Engineer: The target is the ethyl tert-butyl ether degradation protein EthD from Haliscomenobacter, and the binder is a 92-residue minibinder. These are the two starting chains.
Target sequence: MYQLIFLYPPPADVEQFEADFAAHLVLLHEKAGIPAASKPYTLTKFMPTPDGALVYYLMLTLHFESAEALDAAAESKAMQEVGTDVYRISTGGVPAILMGNTE
Starting design: GEIEGMKVSKKKYRKYLEKAGLAPAVVEGLMAAAEQLAALKGISPEELIRSVAVRLDPDNAKDTSPPEFFARIAFKISYLYAKTAYEIQLAQ

Co-folded model of the target and the binder:
């Protein structure tokens, strides 16, 4: 299983970020044609380490059957539009974008 | 042939990312990403930005505003950097 991963730094205004991210997911579903009942992604909220450090607040992981499917999605017109919105909502700093696989 | 490429200085790239309404920290991170990927590919940041711009606008997509178009370039560069890093790790 292959992943395209978005890591969002801690926002100064968490409530505003949560609202923006909810709208971002609506945009993702609309542009990528994802049915409401289908979630080809997971969301992970991070807990601080015991020393209180928090490098990222939220991780969005998009799941793909193959590297080719991941590439096609990442190169798509839909992802070009959604990708711009990633930068709009990431008020805590530039998000990390990562590619990986789960063995 | 290659005399009619889009000319994009680093100053112009930054200006349009700022005009897209992105937070200053995001703009700086995107500027750094373009420099890092360009270095990995052995080309200038300006050459990288131009090559990506041509790929995104093959047929005069004139209905796209410059700030929005440059934000799309920035996303494509960030993805290409992630892909390049992943491929380097697999080779090791």
């Amino acid at each position: 299983m292959y992943q395209l991963i978005f890591l969002y730094p801690p926002p100064a205004d968490v409530e505003q970020f949560e609202a923006d991210f909810a709208a971002h997911l609506v945009l993702l579903h609309e542009k990528a044609g994802i049915p409401a009942a289908s979630k080809p992604y997971t969301l992970t909220k991070f807990m601080p380490t015991p020393d209180g450090a928090l490098v990222y607040y939220l991780m969005l992981t998009l799941h793909f059957e193959s590297a080719e499917a991941l590439d096609a999605a990442a190169e798509s017109k839909a992802m070009q539009e959604v990708g711009t919105d990633v930068y709009r909502i990431s008020t805590g700093g530039v998000p990390a974008i990562l590619m990986g696989n789960t063995e | 042939g290659e005399i009619e490429g889009m000319k994009v200085s680093k100053k112009k790239y930054r200006k349009y990312l700022e005009k897209a309404g992105l937070a200053p920290a995001v703009v700086e991170g995107l500027m750094a990403a373009a420099e890092q990927l360009a270095a990995l590919k052995g080309i200038s940041p300006e050459e990288l930005i131009r090559s990506v711009a041509v790929r995104l606008d093959p047929d005069n997509a004139k209905d796209t505003s410059p700030p929005e178009f440059f934000a799309r370039i920035a996303f494509k560069i960030s993805y290409l950097y992630a892909k390049t890093a992943y491929e380097i790790q697999l080779a090791q």
How does the starting design sit?

Analyst: Mostly through its helix 4, which lies against the target's helical stretch from L70 to R88 and the strand residues I97 to G100. In the middle, the binder's F75 packs among the target's F6, M79, G83, Y87 and I97. Further along, the binder's K83 forms a salt bridge with the target's D71, and its Y86 rests on Y2, M99 and G100. At the other edge, L22, V26 and L30 gather around the target's Y87. All of this, poses and binding calls alike, comes from structure prediction; nothing here has been measured.

Engineer: The first mutant changes two small helix 4 residues: A to L at position 74, near the target's Y87, and A to I at position 82, against the target's I97 and L98.

Analyst: It is predicted to destabilize the complex badly, so the template stays as it is. The model finds no reliable placement for the mutant, so there are no new contacts to read. A likely reason is size: both alanines sit close to the target, and larger side chains may not fit. The pair can't be separated.

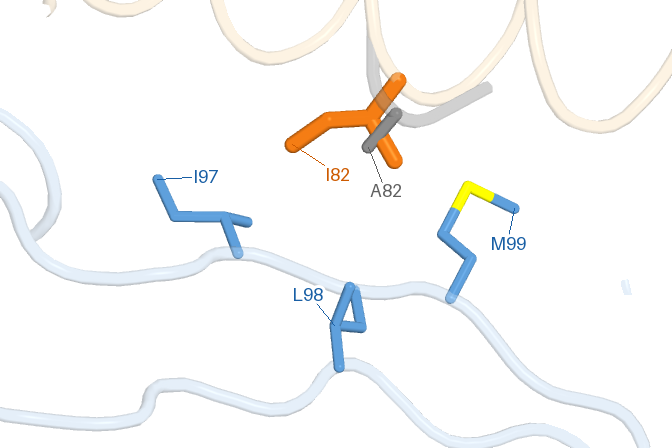
Mutation A to I at position 82, old side chain in gray and new one in orange, with the target's I97, L98 and M99 in blue. Here and below, any dashes link polar atoms that lie close in one sampled model; the text follows the consensus of the predictions, so the two can differ.

Engineer: Next, two leucines are trimmed: L to A at position 30 in helix 2, which packs on the target's Y87, and L to A at position 56 in a loop, which packs on the target's Q80.

Analyst: This mutant is predicted to weaken binding, and the template is unchanged. A30 has only a marginal contact with Y87, and A56 has no steady contact at all. Elsewhere, the binder's A71 loses T84 and its Y79 loses L4, while V26 picks up S90. The simplest inference is that alanine is too small to cover the greasy surface that leucine covers.

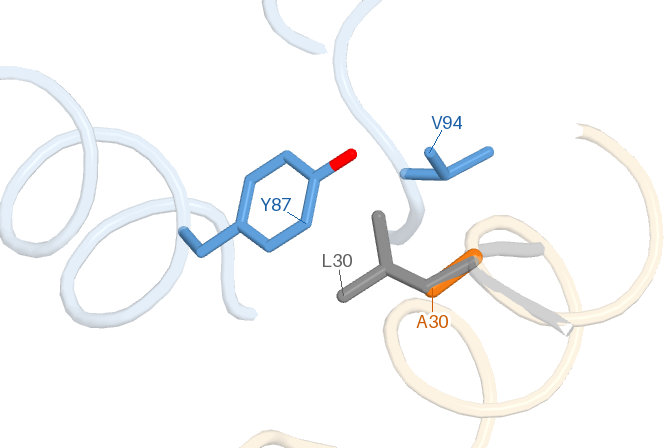
Mutation L to A at position 30, with the target's Y87 and V94.

Engineer: Now two neighbours in the loop before helix 2: L to Y at position 22, where L22 packs on the target's Y87, and A to E at position 23, which has no steady contact.

Analyst: Binding is predicted to strengthen, so Y22 and E23 both enter the template. Y22 still packs on Y87, adds R88, and its side chain hydrogen-bonds to the backbone of T84. E23 now packs on T91. Y79 loses its contact with L4, a small cost. Tyrosine probably suits this spot because it offers an aromatic ring and a polar group together, though E23 may share the credit.

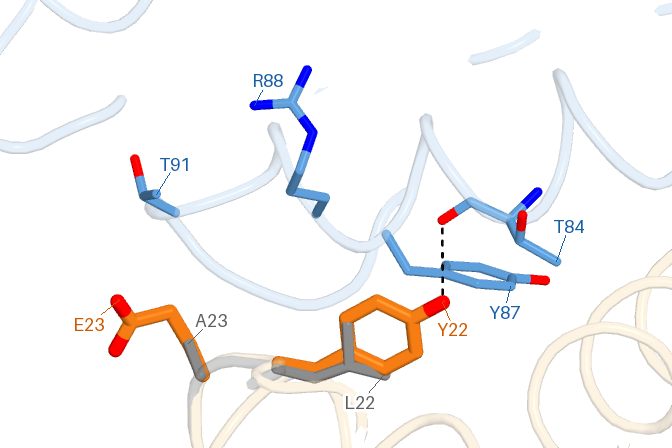
Mutations L to Y at position 22 and A to E at position 23, with the target's T84, Y87, R88 and T91.

Engineer: On that template, I to L at position 49 in helix 3, away from the target, is paired with R to E at position 72 in helix 4. R72 packs on the target's Q80 and T84 and forms a salt bridge with its E81.

Analyst: Predicted binding is essentially unchanged, and the mutant is not carried forward. E72 gives up the salt bridge, as expected when a negative side chain replaces a positive one near E81, and keeps only slight contact with Q80 and T84. The binder's A74 gains a backbone hydrogen bond to Y87, while Y79 loses L70. L49 touches nothing, as before. The contacts don't show why the loss costs so little.

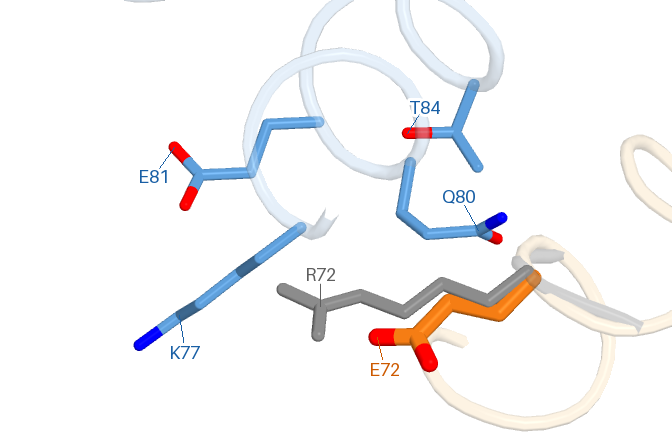
Mutation R to E at position 72, with the target's K77, Q80, E81 and T84.

Engineer: Then K to N at position 76, where K76 forms a salt bridge with the target's E75, together with A to L at position 85, which makes no steady contact. Both are in helix 4.

Analyst: The mutant is predicted to stabilize the complex, and the template now carries N76 and L85. N76 trades the salt bridge for a hydrogen bond to the target's Q80. L85 still has no target contact, and Y79 loses L70. Nothing in that exchange clearly accounts for a gain, and either mutation could be behind it.

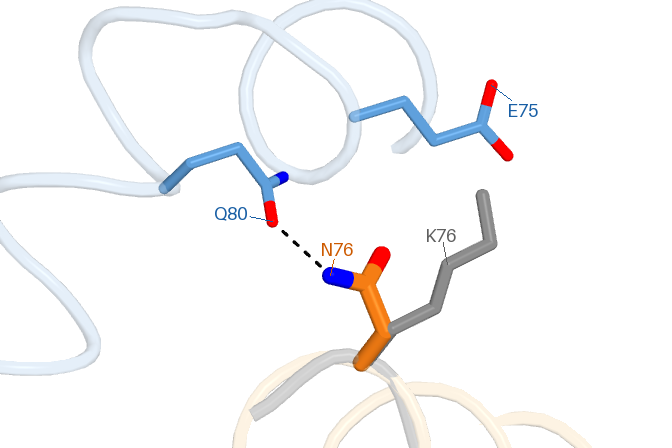
Mutation K to N at position 76, with the target's E75 and Q80.

Engineer: Two loop positions with no steady target contact come next: A to V at position 61 and T to V at position 64.

Analyst: Predicted binding improves again, and both valines join the template. Neither touches the target, before or after. Nearby, the binder's N60 now packs on K77, and A74 gains a backbone hydrogen bond to Y87, while Y22 loses its hydrogen bond to T84. The valines may act indirectly, through the binder's own loop, but the contacts can't confirm that.

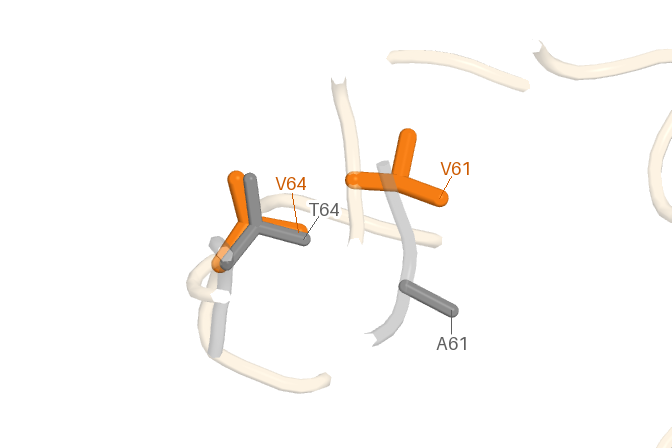
Mutations A to V at position 61 and T to V at position 64, with no target residue close enough to be drawn.

Engineer: What about Y to E at position 22, combined with F to I at position 75, the residue at the centre of helix 4's contacts?

Analyst: That one is predicted to weaken binding, so Y22 and F75 stay in the template. E22 keeps Y87 but loses R88. I75 keeps G83 and Y87, adds T84 and a backbone hydrogen bond to Y87, but drops F6, M79 and I97. Around them, the hydrogen bonds from N76 to Q80 and from Y79 to D71 disappear, although R72 gains a salt bridge with E81. Isoleucine is smaller than phenylalanine and not aromatic, which may explain the lost reach.

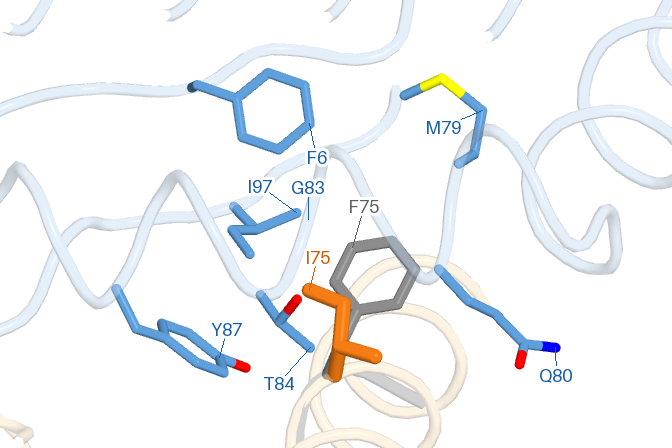
Mutation F to I at position 75, with the target's F6, M79, Q80, G83, T84, Y87 and I97.

Engineer: The next mutant has V to S at position 26, where V26 packs on the target's Y87, G93 and V94, and Y to W at position 79, where Y79 packs on the target's D71 and A74 and hydrogen-bonds to D71.

Analyst: It is predicted to destabilize the complex severely, and the template holds. S26 hydrogen-bonds to the backbone of V94 but no longer packs on Y87 or G93. W79 touches more residues, adding L4, L70 and M99, yet loses the hydrogen bond to D71. More contact is evidently not enough here; one plausible cost is serine's poor match to a greasy patch.

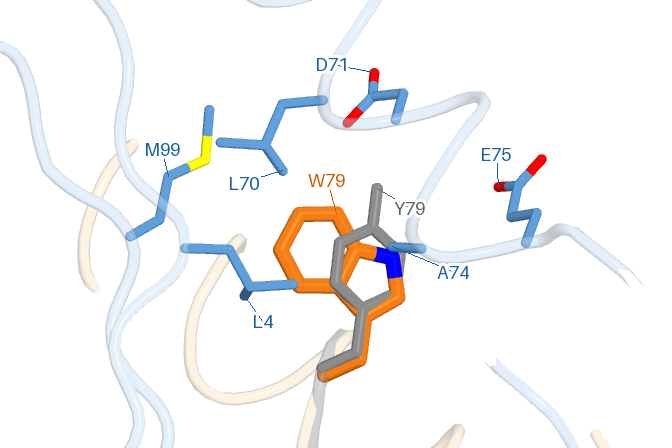
Mutation Y to W at position 79, with the target's L4, L70, D71, A74, E75 and M99.

Engineer: Two positive residues of helix 4 go next: R to F at position 72, on the target's Q80 and T84, and K to A at position 83, which has the salt bridge with D71 and packs on M99.

Analyst: Predicted binding drops sharply, and neither mutation is kept. F72 still packs on Q80 and T84 and adds E81. A83 keeps M99 but can't form the salt bridge, so D71 loses its charged partner. That loss is the likelier culprit, though the pair doesn't prove it.

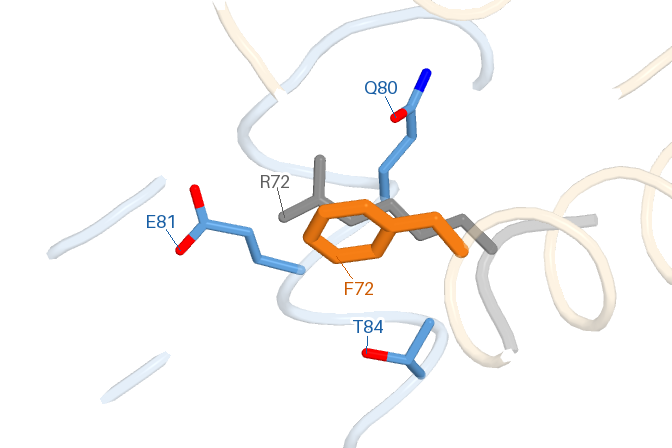
Mutation R to F at position 72, with the target's Q80, E81 and T84.

Engineer: And if the charge at 83 is kept, with K to R there and A to I at position 74, whose backbone hydrogen-bonds to the target's Y87?

Analyst: The complex is again predicted to be far less stable, so the template keeps A74 and K83. R83 retains both the salt bridge with D71 and the packing on M99. I74 packs on Y87, but the backbone hydrogen bond is gone. The added bulk at 74 may be what disturbs the fit, though the larger arginine can't be cleared.

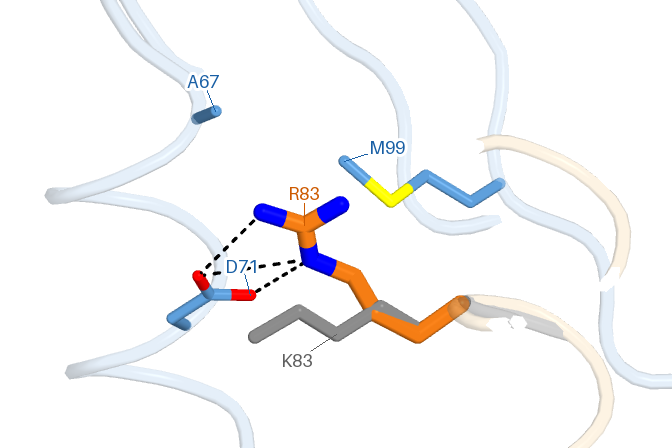
Mutation K to R at position 83, with the target's A67, D71 and M99.

Engineer: Next come G to W at position 29 in helix 2, close to the target's V94, and A to I at position 71 in helix 4, packed on the target's T84.

Analyst: Binding is predicted to weaken greatly, and the template doesn't change. W29 packs on V94 and I71 stays on T84, so both new side chains do make contact. The losses are at their neighbours: E23 leaves T91, V26 leaves G93, and A74 loses its backbone hydrogen bond to Y87. Two large side chains in formerly small places may be pushing the surfaces out of register.

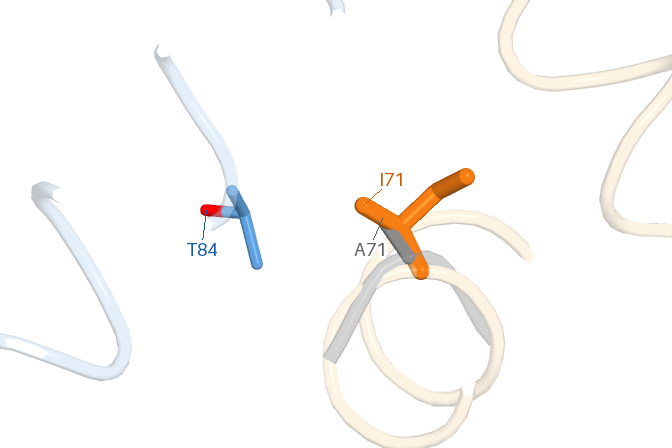
Mutation A to I at position 71, with the target's T84.

Engineer: A smaller step at 71, A to V, is paired with V to S at position 26.

Analyst: This mutant too is predicted to destabilize the complex by a wide margin, and it is dropped. V71 packs on T84 and adds Y87. S26 loses Y87 and has only slight contact with G93 and V94. E23 loses T91 and the A74 backbone hydrogen bond goes, while L30 gains V94. Swapping a greasy side chain for a small polar one at 26 is a reasonable suspect.

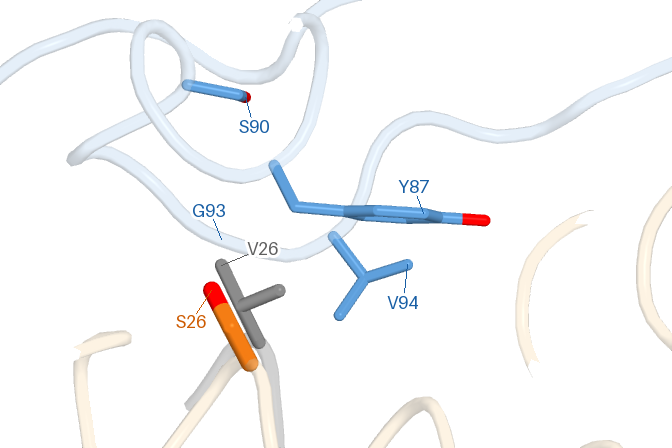
Mutation V to S at position 26, with the target's Y87, S90, G93 and V94.

Engineer: Would a charge serve at 71? This mutant has A to E there and N to T at position 76, which hydrogen-bonds to the target's Q80.

Analyst: It is predicted to weaken binding, so A71 and N76 remain. On paper the contacts look richer: E71 keeps T84 and adds a salt bridge with R88, T76 keeps the hydrogen bond to Q80, R55 and R72 reach E75 and E81, and Y22 regains T84. Only the A74 backbone hydrogen bond is lost. The contacts don't explain the result.

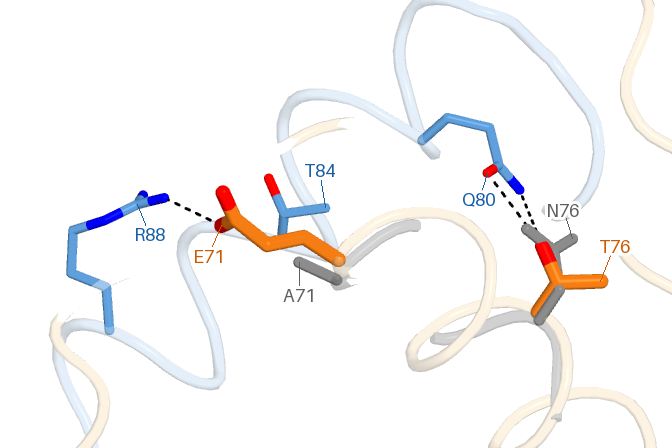
Mutations A to E at position 71 and N to T at position 76, with the target's Q80, T84 and R88.

Engineer: The opposite charge at 71, A to K, comes with K to E at position 83, facing the target's D71.

Analyst: Predicted stability collapses, and the template stands. The model offers no dependable pose, so the new contacts are unknown. A negative side chain at 83 would face the negative D71, and that repulsion is a fair inference, but K71 may contribute.

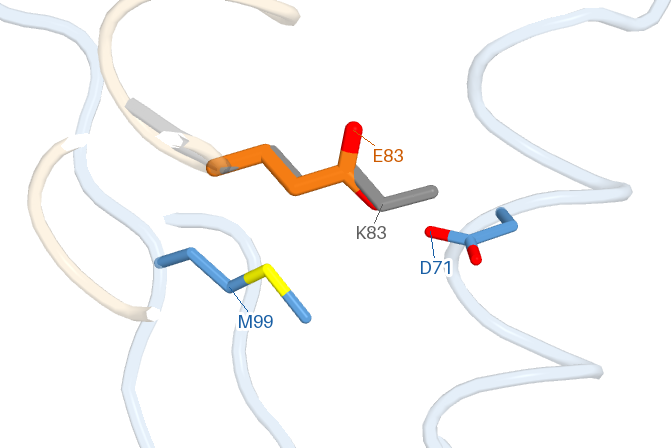
Mutation K to E at position 83, laid onto the earlier design's pose, with the target's D71 and M99.

Engineer: Now a subtle pair: E to D at position 23, on the target's T91, and A to V at position 25 in helix 2, close to the target's G93 and V94.

Analyst: Even so, binding is predicted to weaken, and the template keeps E23 and A25. D23 still packs on T91, and V25 packs on G93. With no contact lost, the cause isn't visible; the extra bulk at 25 is only a possibility.

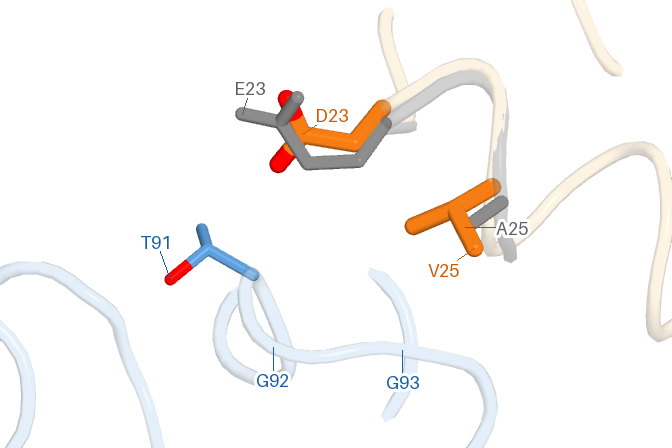
Mutations E to D at position 23 and A to V at position 25, with the target's T91, G92 and G93.

Engineer: F to L at position 75 is next, with G to D at position 29, near the target's V94.

Analyst: The complex is predicted to be less stable, and neither mutation is adopted. D29 packs on V94 and its side chain hydrogen-bonds to that residue's backbone. L75 holds G83 and Y87 and gains Q80, T84 and a backbone hydrogen bond to Y87, but loses F6, M79 and I97, the same three that I75 loses. The hydrogen bonds from S78 to Y87 and from Y79 to D71 also go. Leucine, like isoleucine, lacks the aromatic ring that spans this pocket.

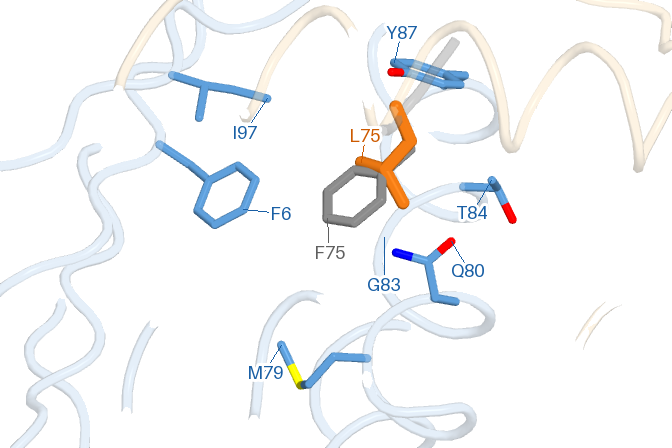
Mutation F to L at position 75, with the target's F6, M79, Q80, G83, T84, Y87 and I97.

Engineer: And S to F at position 78, which hydrogen-bonds to the target's Y87, with Y to W at position 86, on the target's Y2, M99, G100 and N101?

Analyst: Binding is predicted to weaken, so both originals stay. F78 packs on V94 and I97 but gives up the hydrogen bond to Y87. W86 keeps M99, G100 and N101 and loses Y2. Losing a polar partner for Y87 may matter, though the pair leaves that open.

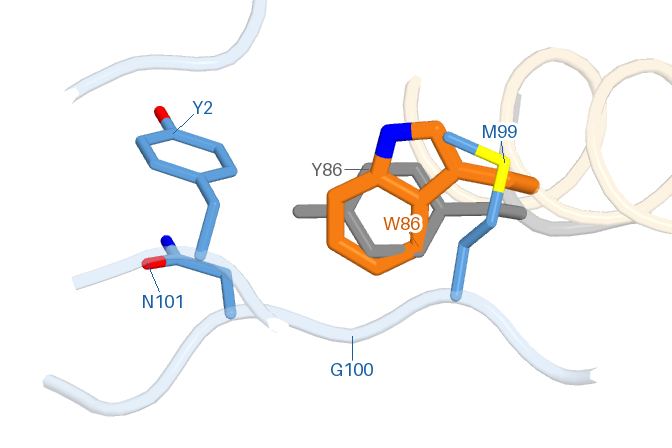
Mutation Y to W at position 86, with the target's Y2, M99, G100 and N101.

Engineer: So which design comes out best overall?

Analyst: The template carrying Y22, E23, V61, V64, N76 and L85. It is predicted to bind far more strongly than the starting design, with a confident interface.
Final design: GEIEGMKVSKKKYRKYLEKAGYEPAVVEGLMAAAEQLAALKGISPEELIRSVAVRLDPDNVKDVSPPEFFARIAFNISYLYAKTLYEIQLAQ

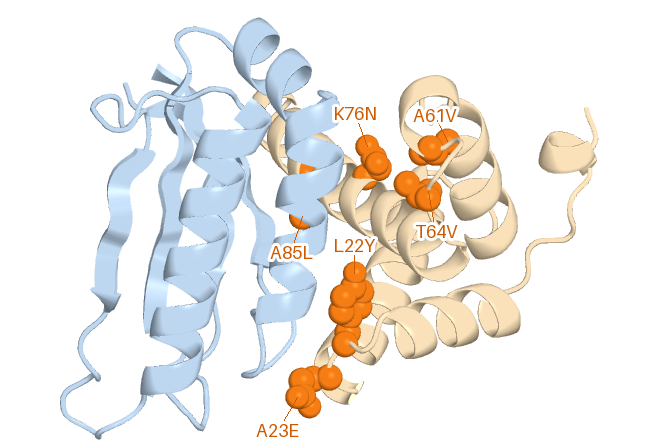
The whole final complex, target in pale blue and binder in pale orange, with the side chains that differ from the start as orange spheres.

Engineer: What does this target want from a binder?

Analyst: The predictions favor a helix with an aromatic centre. At 75, phenylalanine reaches F6, M79 and I97, and both smaller greasy replacements lose them. At 83, lysine pairs with D71; alanine, glutamate and even arginine all appear in much weaker mutants, so positive charge alone may not suffice. Tyrosine is favored at 79 and 86, and serine at 78, each on the evidence of one paired mutant.

Around the target's Y87, the predictions favor tyrosine at 22, valine at 26 and leucine at 30. Serine at 26 fares very badly twice. Glutamate at 23 is favored beside T91, and asparagine at 76 near Q80. Position 72 looks more tolerant, since glutamate there changes little.

What to avoid is bulk where helices 2 and 4 run close to the target: keep alanine at 71, 74 and 82, and glycine at 29. At 71, larger greasy side chains and both charges all do worse. Valines at 61 and 64 and leucine at 85 belong to improved mutants without touching the target, so residues outside the interface deserve attention too. Every mutant here pairs two mutations, so each of these preferences is an inference that single mutants would need to test.